# Designing a minibinder against a DUF5082 domain-containing protein from Lachnospiraceae

Target sequence: MAKKNDRKEYNKLKKKKADNKKQQEQCQSEIDVLDEKIERLKAAYRKLDDAKEAIDDIKHNQRNMINSDLYQCMWTGSNAQECYDSCESGNLYTAYDGYVSNIDAAEDAINWEINTLKEKMNEKYGVLSGLVNAWDDLCTKIQNFFN

Starting binder: SLSDDEIKIFEDLAEQIIRVLKNSGNSSEAYKALAEVFKDFLDKAEKVIEEFEDDLDENELARLSLLFSIAFAGGNPELRKKAIKELKKAIEKQ

The two are predicted to dock like this:
């Protein structure tokens, strides 16, 4: 049979258990936010990588146009316009190299942020693990309280 | 670390590049349209750095400056050198 002071202590343990559950839910919510941000950044990375492949295809086409124009110059013996067009294709090829480098840099920035978010998420999992251990201890104390 | 709006800047960059490539009629049009996309991205990234300048410690500010400088440095090696120099200074103070 519980005494009056034993009932107060039992209720205190129950409150600590309820508070612990609230803290676990908050910690899990913070983990979920970090995970969502990681997935958004991964999706942006994949789109940038696809765009980079599309730009590499443009560069390949510009290189083929340069080679074709030079071949024509060798065989026909004419054409200031074809030499000009070959220079313009070379200028565009170089310009698209710059855009590939910019996409690489944006991808690097995304990877840095993903790693930062993963580190924060690992810290939150550590906090959650501590809360689960405290929960187990509280459950045992409550279960054994009247024994 | 980056807010939801700052992550959106990267999402929008990716989407805008793909849209330009789909909508441009030739390589010269695509090149010019992409220049505007990257300029807009750079302007937004500068605002992010300015907004955090007073709220970040030196290491976090240097890291963000390096990350954004790398994102824009495809044609500007002096900016890359400057960002690396500032990062080295921030690390040495630790």
């Amino acid at each position: 049979m519980a005494k009056k002071n034993d009932r107060k202590e039992y209720n205190k343990l129950k409150k600590k258990k309820a508070d612990n559950k609230k803290q676990q839910e908050q910690c899990q919510s913070e983990i979920d936010v970090l995970d969502e941000k990681i997935e958004r950044l991964k999706a942006a990375y994949r789109k940038l990588d696809d765009a980079k492949e599309a730009i590499d295809d443009i560069k390949h086409n510009q290189r083929n146009m340069i080679n074709s124009d030079l071949y024509q110059c060798m065989w026909t013996g004419s054409n200031a316009q074809e030499c000009y067009d070959s220079c313009e294709s070379g200028n565009l090829y170089t310009a698209y190299d710059g855009y590939v480098s910019n996409i690489d840099a944006a991808e690097d920035a995304i990877n840095w942020e993903i790693n930062t978010l993963k580190e924060k998420m690992n810290e939150k999992y550590g906090v959650l693990s501590g809360l689960v251990n405290a929960w187990d201890d509280l459950c045992t104390k409550i279960q054994n309280f009247f024994n | 670390s980056l807010s939801d709006d700052e992550i959106k800047i990267f999402e929008d960059l990716a989407e805008q590049i793909i849209r330009v490539l789909k909508n441009s009629g030739n390589s010269s049009e695509a090149y010019k349209a992409l220049a505007e996309v990257f300029k807009d991205f750079l302007d937004k990234a500068e605002k992010v750095i300015e907004e955090f300048e007073d709220d970040l410690d030196e290491n976090e500010l240097a890291r963000l400056s390096l990350l954004f400088s790398i994102a824009f440095a495809g044609g500007n090696p002096e900016l890359r050198k400057k960002a690396i120099k500032e990062l080295k200074k921030a690390i040495e103070k630790q």

All structures and effects were computed rather than measured, with each effect obtained by comparing predicted interfaces.

## Design 1: Leu2Ile, Ile17Glu, Tyr31Leu

These mutations were predicted to impair binding severely relative to the starting binder, which remained the template (the best design so far). No reliable pose emerged. Binder Leu2, in the N-terminal loop, had packed against target Glu113, and Tyr31 in helix 2 against target Leu92, Ala95, Tyr96 and Tyr99. Ile17 in helix 1 had rested on target Ala51 and Ile103, a nonpolar patch probably ill suited to glutamate.

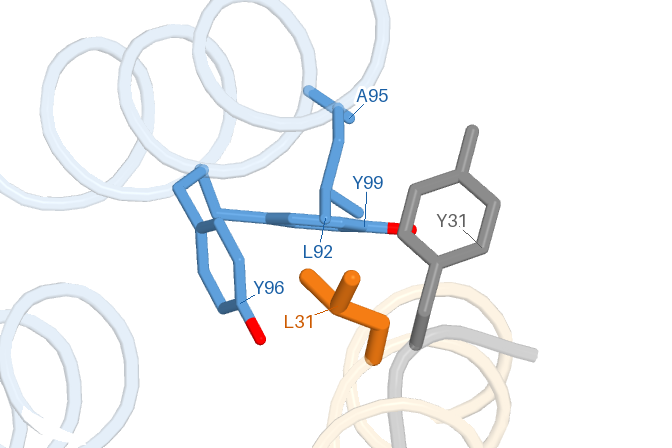
Tyr31Leu near target Leu92, Ala95, Tyr96 and Tyr99, with the old side chain gray, the new one orange and target residues blue. Only one of the repeated predictions is pictured each time, with dashes for its possible hydrogen bonds; the discussion ignores those that don't recur across predictions.

## Design 2: Ser1Asn, Ile17Met, Phe38His

This design ranked far worse, and its placement was uncertain. Binder Ser1 had hydrogen-bonded to target Lys120, while Phe38 in helix 2 had packed against target Tyr99 and Asn102. Methionine kept position 17 hydrophobic, so the smaller, more polar histidine was a plausible cause, though not an isolated one.

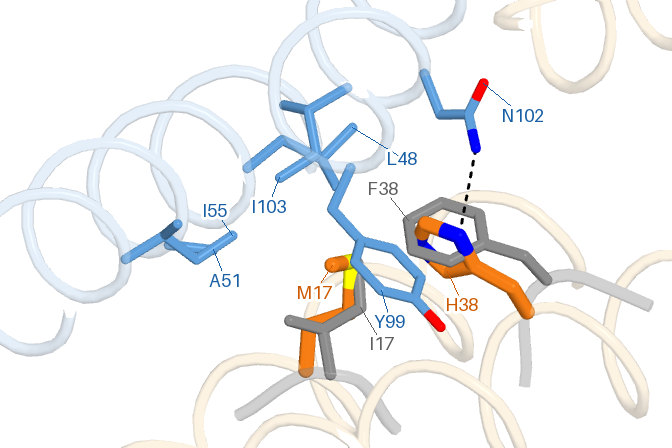
Ile17Met and Phe38His near target Leu48, Ala51, Ile55, Tyr99, Asn102 and Ile103.

## Design 3: Asp4Ser, Ser28Glu

The pair was predicted to be beneficial and was carried forward. In helix 1, Ser4 replaced a salt bridge to target Arg40 with a hydrogen bond and kept the backbone hydrogen bond. In helix 2, Ser28 had grazed target Leu92, whereas Glu28 lay near the like-charged target Glu88. Neither change obviously explained the gain.

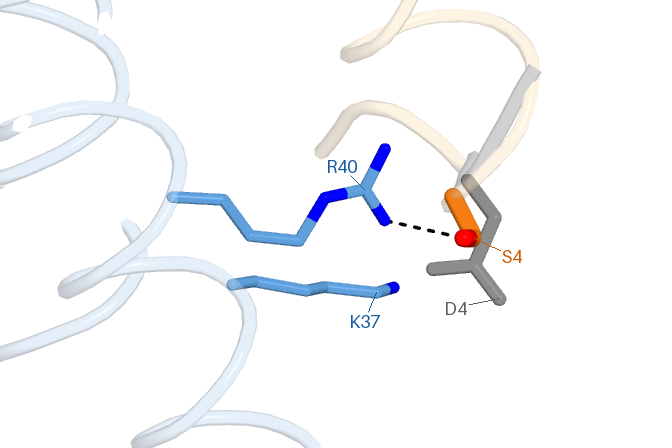
Asp4Ser beside target Lys37 and Arg40.

## Design 4: Leu2Tyr, Phe38His, Gly75Asp

These changes were expected to reduce affinity sharply, and the binder had no dependable pose. Binder Gly75, in a loop, had lightly touched target Gly98 and Asn102, where a charged side chain might fit poorly. Tyrosine added bulk beside target Glu113, and histidine again displaced the hydrophobic ring at binder position 38.

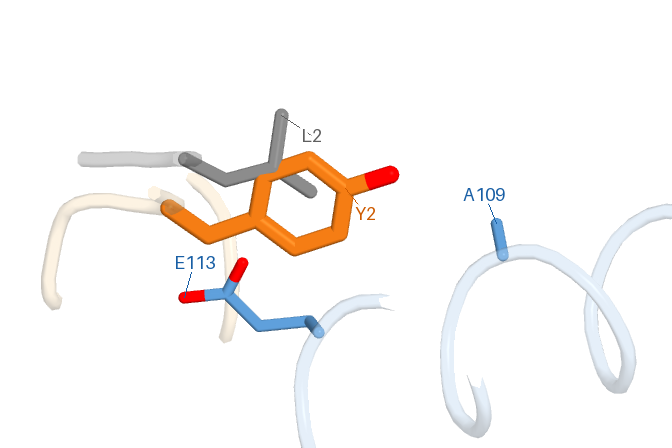
Leu2Tyr near target Ala109 and Glu113.

## Design 5: Ile7Val, Glu15Leu, Leu21Val

Together, these helix 1 mutations were predicted to be highly damaging. Val7 still packed against target Arg40 and Leu41 but lost Lys37. Leu15 exchanged a salt bridge with target Lys47 for packing, and Val21 only brushed target Ile55, on which leucine had rested. Binder Leu34 also lost target Tyr96. The shorter side chains probably loosened the fit.

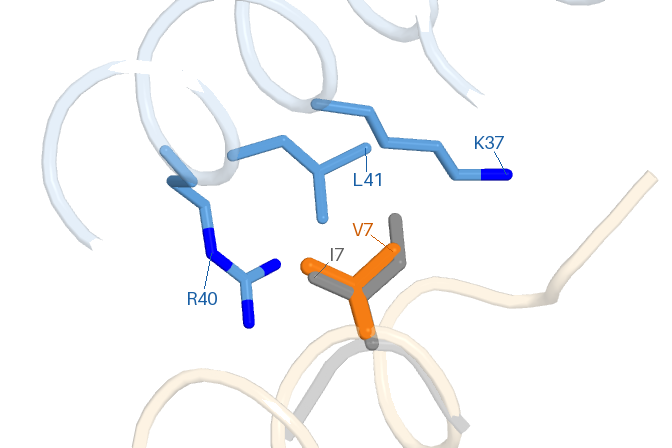
Ile7Val beside target Lys37, Arg40 and Leu41.

## Design 6: Ser4Asp, Phe38Tyr, Phe72Ala

The combination ranked worse than the template. Asp4 restored the salt bridge to target Arg40, but Tyr38 packed only against target Asn102, losing Tyr99 and Ile103, perhaps because its hydroxyl was hard to accommodate. Ala72 in helix 3 lost a faint contact with target Asn102. A new salt bridge from binder Arg63 to target Glu113 did not compensate.

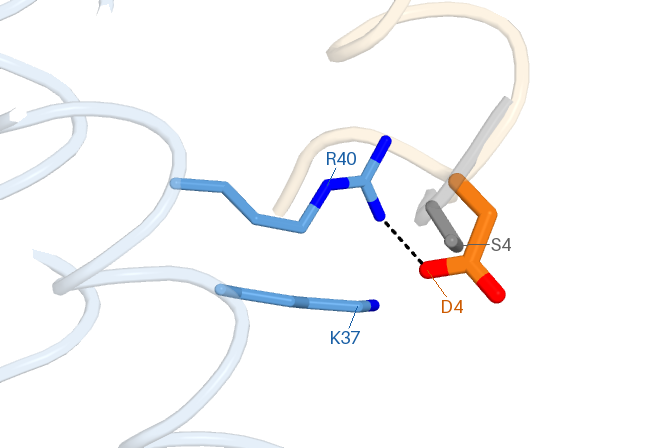
Ser4Asp beside target Lys37 and Arg40.

## Design 7: Glu11Ala, Leu34Ala, Phe38Arg

A large loss of affinity was predicted, with no trustworthy pose. In helix 1, Glu11 had both packed against target Arg40 and formed a salt bridge with it. In helix 2, Leu34 had rested on target Tyr96 and Tyr99. Alanine could presumably replace neither, and Arg38 brought charge to a largely hydrophobic site.

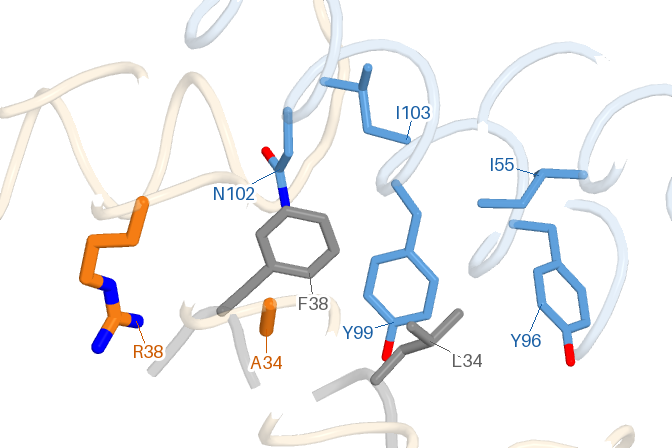
Phe38Arg and Leu34Ala, laid onto the earlier design's pose, near target Ile55, Tyr96, Tyr99, Asn102 and Ile103.

## Design 8: Ser4Asp, Asp5Glu, Ala30Gly

This set was predicted to be deleterious. Asp4 again paired with target Arg40, while binder position 5 made no lasting contact before or after. Gly30 in helix 2 lost a light touch on target Tyr96. Hydrogen bonds to target Gln62 and Tyr96 shifted from binder Ser27 to its loop neighbors, and Ile17 lost target Ala51. Restoring Asp4 had now accompanied two setbacks, hinting that serine suited this position better.

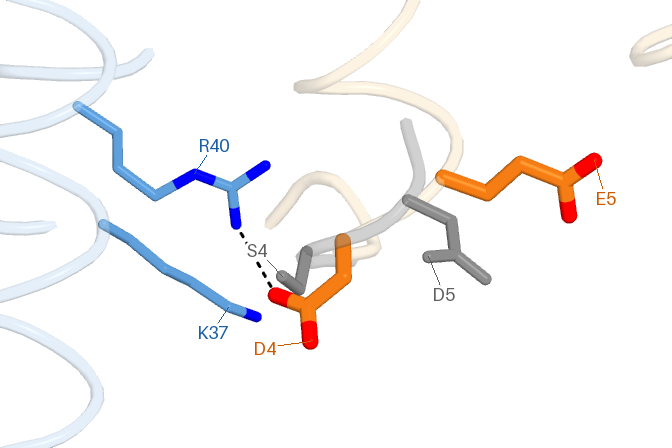
Ser4Asp and Asp5Glu near target Lys37 and Arg40.

## Design 9: Glu11Leu, Ile17Leu, Ser27Asn

These substitutions ranked far worse and left the pose unresolved. Leu11 could not form a salt bridge with target Arg40, and Asn27 altered the loop residue that had hydrogen-bonded to target Gln62 and Tyr96. Ile17Leu, beside target Ala51 and Ile103, was chemically the mildest change.

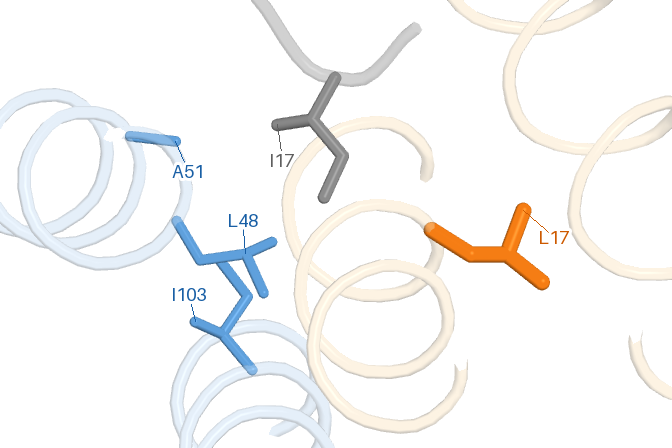
Ile17Leu, laid onto the earlier design's pose, near target Leu48, Ala51 and Ile103.

## Design 10: Ser1Asp, Ile17Leu, Leu67Phe

This trio was predicted to improve binding and became the template. Where Ser1 had hydrogen-bonded to target Lys120, Asp1 formed salt bridges with both Lys37 and Lys120, possibly outweighing repulsion from target Glu113. Leu17 kept isoleucine's contacts, suggesting that it had not caused the previous loss alone. Binder position 67 in helix 3 made no steady contact with either side chain. Binder Ile18 and Leu34 gained packing on target Ala51 and Ile55, respectively.

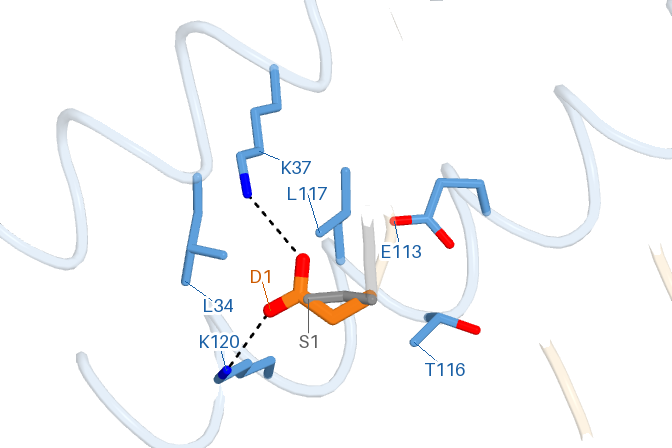
Ser1Asp among target Leu34, Lys37, Glu113, Thr116, Leu117 and Lys120.

## Design 11: Asp1Tyr, Glu11Tyr, Phe38Tyr

The three tyrosines were predicted to be strongly deleterious, and no convincing pose was found. They removed the carboxylates that had paired with target Lys37, Lys120 and Arg40, which probably cost electrostatic attraction. Tyr38 also brought its hydroxyl back to the site by target Tyr99 and Ile103.

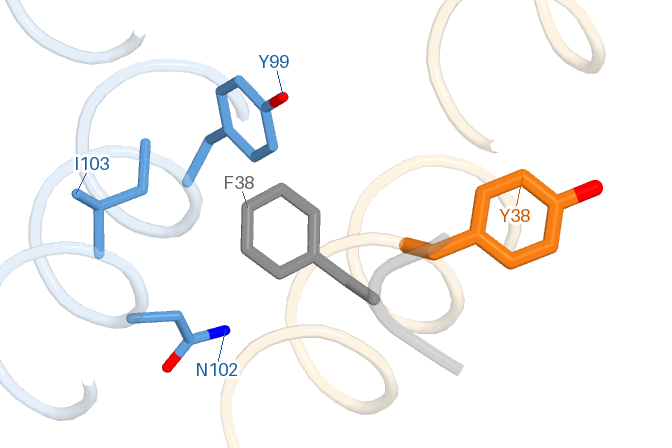
Phe38Tyr near target Tyr99, Asn102 and Ile103.

## Design 12: Leu2Phe, Lys8Phe, Leu13Phe

These mutations were predicted to be neutral, and the template was retained. Phe2 preserved the packing on target Glu113 and the backbone hydrogen bonds to Lys37 and Glu113. In helix 1, Phe8 skimmed target Arg40 as lysine had, and Phe13 still packed against target Leu48. Binder Ile18 gained target Asp50, while Asp1 lost its salt bridge to target Lys37. The rings apparently fitted without adding much.

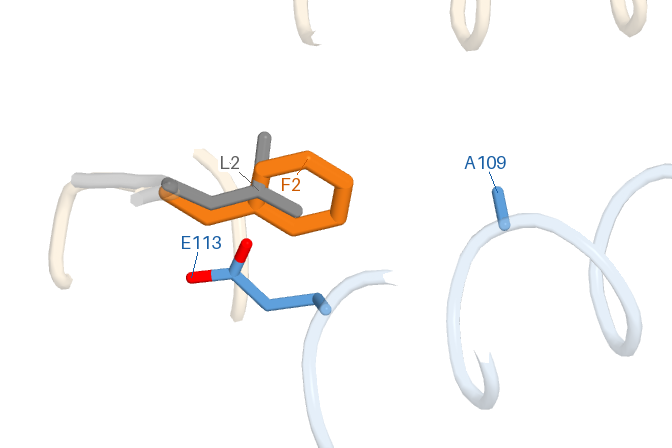
Leu2Phe near target Ala109 and Glu113.

## Design 13: Glu28Ser, Ala30Gly, Tyr31Ala

These helix 2 changes were expected to enhance affinity, and all were kept. Neither Ser28 nor Gly30 touched the target steadily. Ala31 gave up tyrosine's packing on target Leu92, Ala95 and Tyr99 and merely grazed Tyr96. Binder Tyr31, Ser27 and Ala35 all lost their hydrogen bonds to the target, but Phe38 gained packing on target Ile55. Removing bulk may have let the helix seat better, although the contacts did not fully explain the gain.

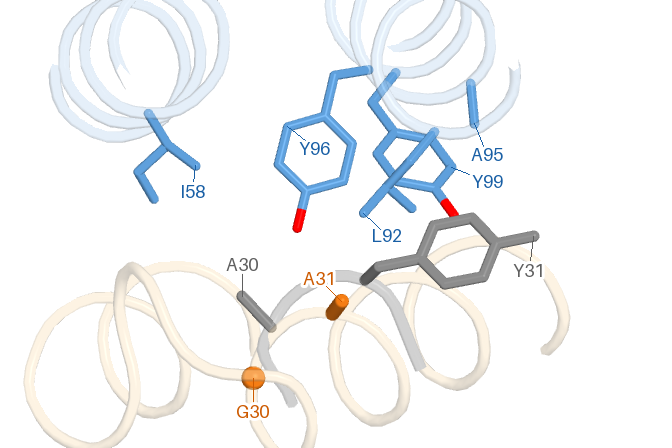
Tyr31Ala and Ala30Gly near target Ile58, Leu92, Ala95, Tyr96 and Tyr99.

## Design 14: Gly25Ile, Phe38Leu, Leu42Ser

Binding was predicted to be greatly impaired, with the pose in doubt. Binder Gly25, in a loop, had lightly touched target Ile58, and Leu42 in helix 2 had brushed target Asn102. Isoleucine may have strained the loop, while Leu38, though hydrophobic, may not have spanned target Ile55, Tyr99, Asn102 and Ile103 as phenylalanine had.

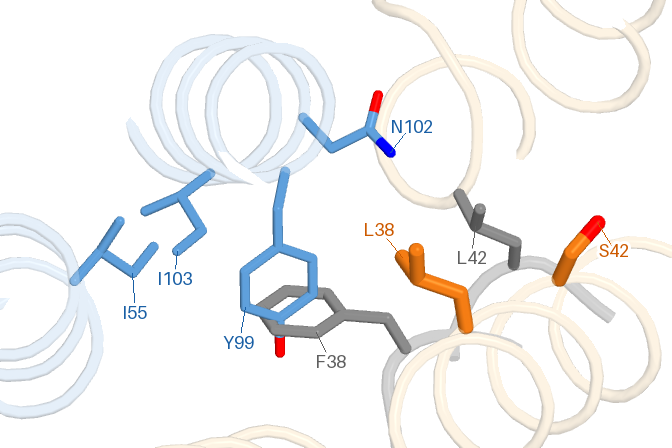
Phe38Leu and Leu42Ser near target Ile55, Tyr99, Asn102 and Ile103.

## Design 15: Leu2Val, Ile7Val

The two valines ranked far worse. Val7 kept its packing on target Lys37, Arg40 and Leu41, but Val2 lost all steady contact. Binder Asp1 lost its salt bridge to target Lys120, and Ser4 its backbone hydrogen bond to target Arg40. Binder Ser3 and Ser4 now bonded to target Lys37, and Glu6 approached the like-charged target Glu113. The N-terminus had apparently slipped, perhaps without leucine to anchor it.

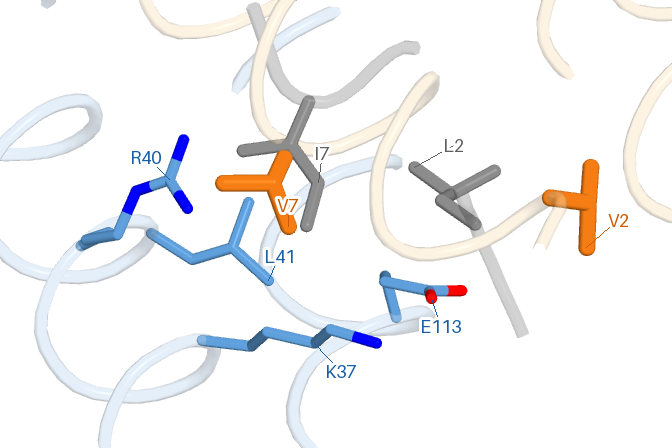
Ile7Val and Leu2Val near target Lys37, Arg40, Leu41 and Glu113.

## Design 16: Leu2Ala, Glu11Gln, Ile70Val

This combination was predicted to be very damaging, and the binder could not be placed reliably. Ala2 shortened the side chain beside target Glu113, and Val70 in helix 3 shortened the one on target Ala105. Gln11 kept glutamate's shape but lacked the charge for a salt bridge with target Arg40. Any of these could have contributed.

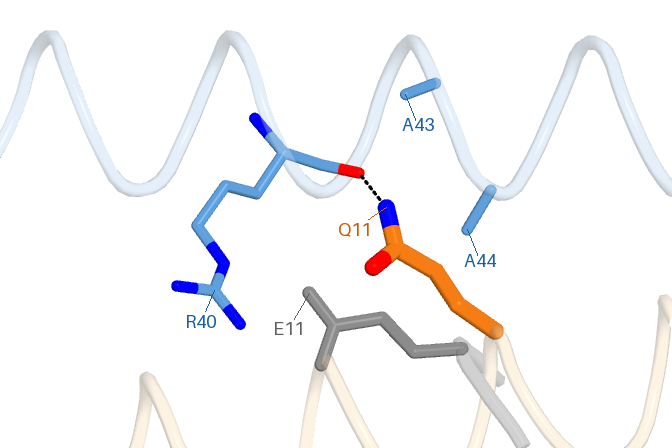
Glu11Gln near target Arg40, Ala43 and Ala44.

## The final sequence

Design 13 was the best overall, ranking far better than the start with a confidently predicted interface. It carried Ser1Asp, Asp4Ser, Ile17Leu, Ala30Gly, Tyr31Ala and Leu67Phe, with position 28 back to serine.

Final binder: DLSSDEIKIFEDLAEQLIRVLKNSGNSSEGAKALAEVFKDFLDKAEKVIEEFEDDLDENELARLSLFFSIAFAGGNPELRKKAIKELKKAIEKQ

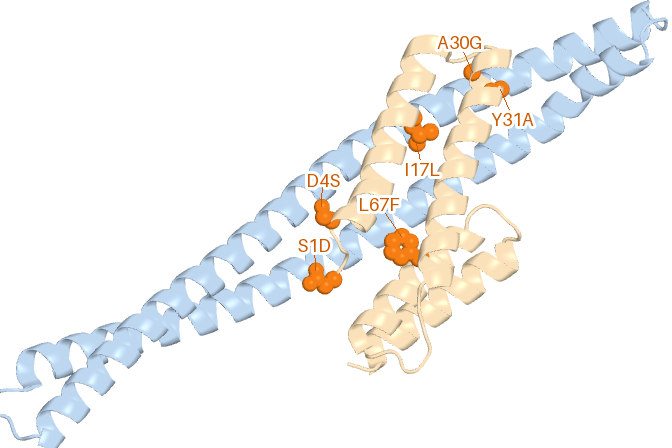
The whole final complex, with the target pale blue, the binder pale orange and side chains that differ from the start as orange spheres.

## What this target wants from a binder

The predictions favored broad hydrophobic packing on the target's helices. Binder Ile7, Phe10, Leu13, Ala14, Leu17, Ile18 and Leu21 covered a stripe including target Leu41, Leu48, Ala51, Ile55, Ile103 and Ile110. Binder Leu34 and Phe38 met target Tyr99 and its neighbors, while Phe41, Ala62, Leu66 and Ile70 covered target Ala105, Ala106, Ala109 and Trp112.

Near the target's basic residues, the predictions favored binder Asp1 for Lys37 and Lys120, and binder Ser4 and Glu11 for Arg40. Binder position 2 accepted leucine or phenylalanine, and small residues suited positions 30 and 31 when introduced together.

The changes to avoid were replacing binder Phe38 or Glu11, shortening Leu2 or Ile7, and restoring Asp4. Every design containing one of these ranked worse, although none of the mutations was tested alone.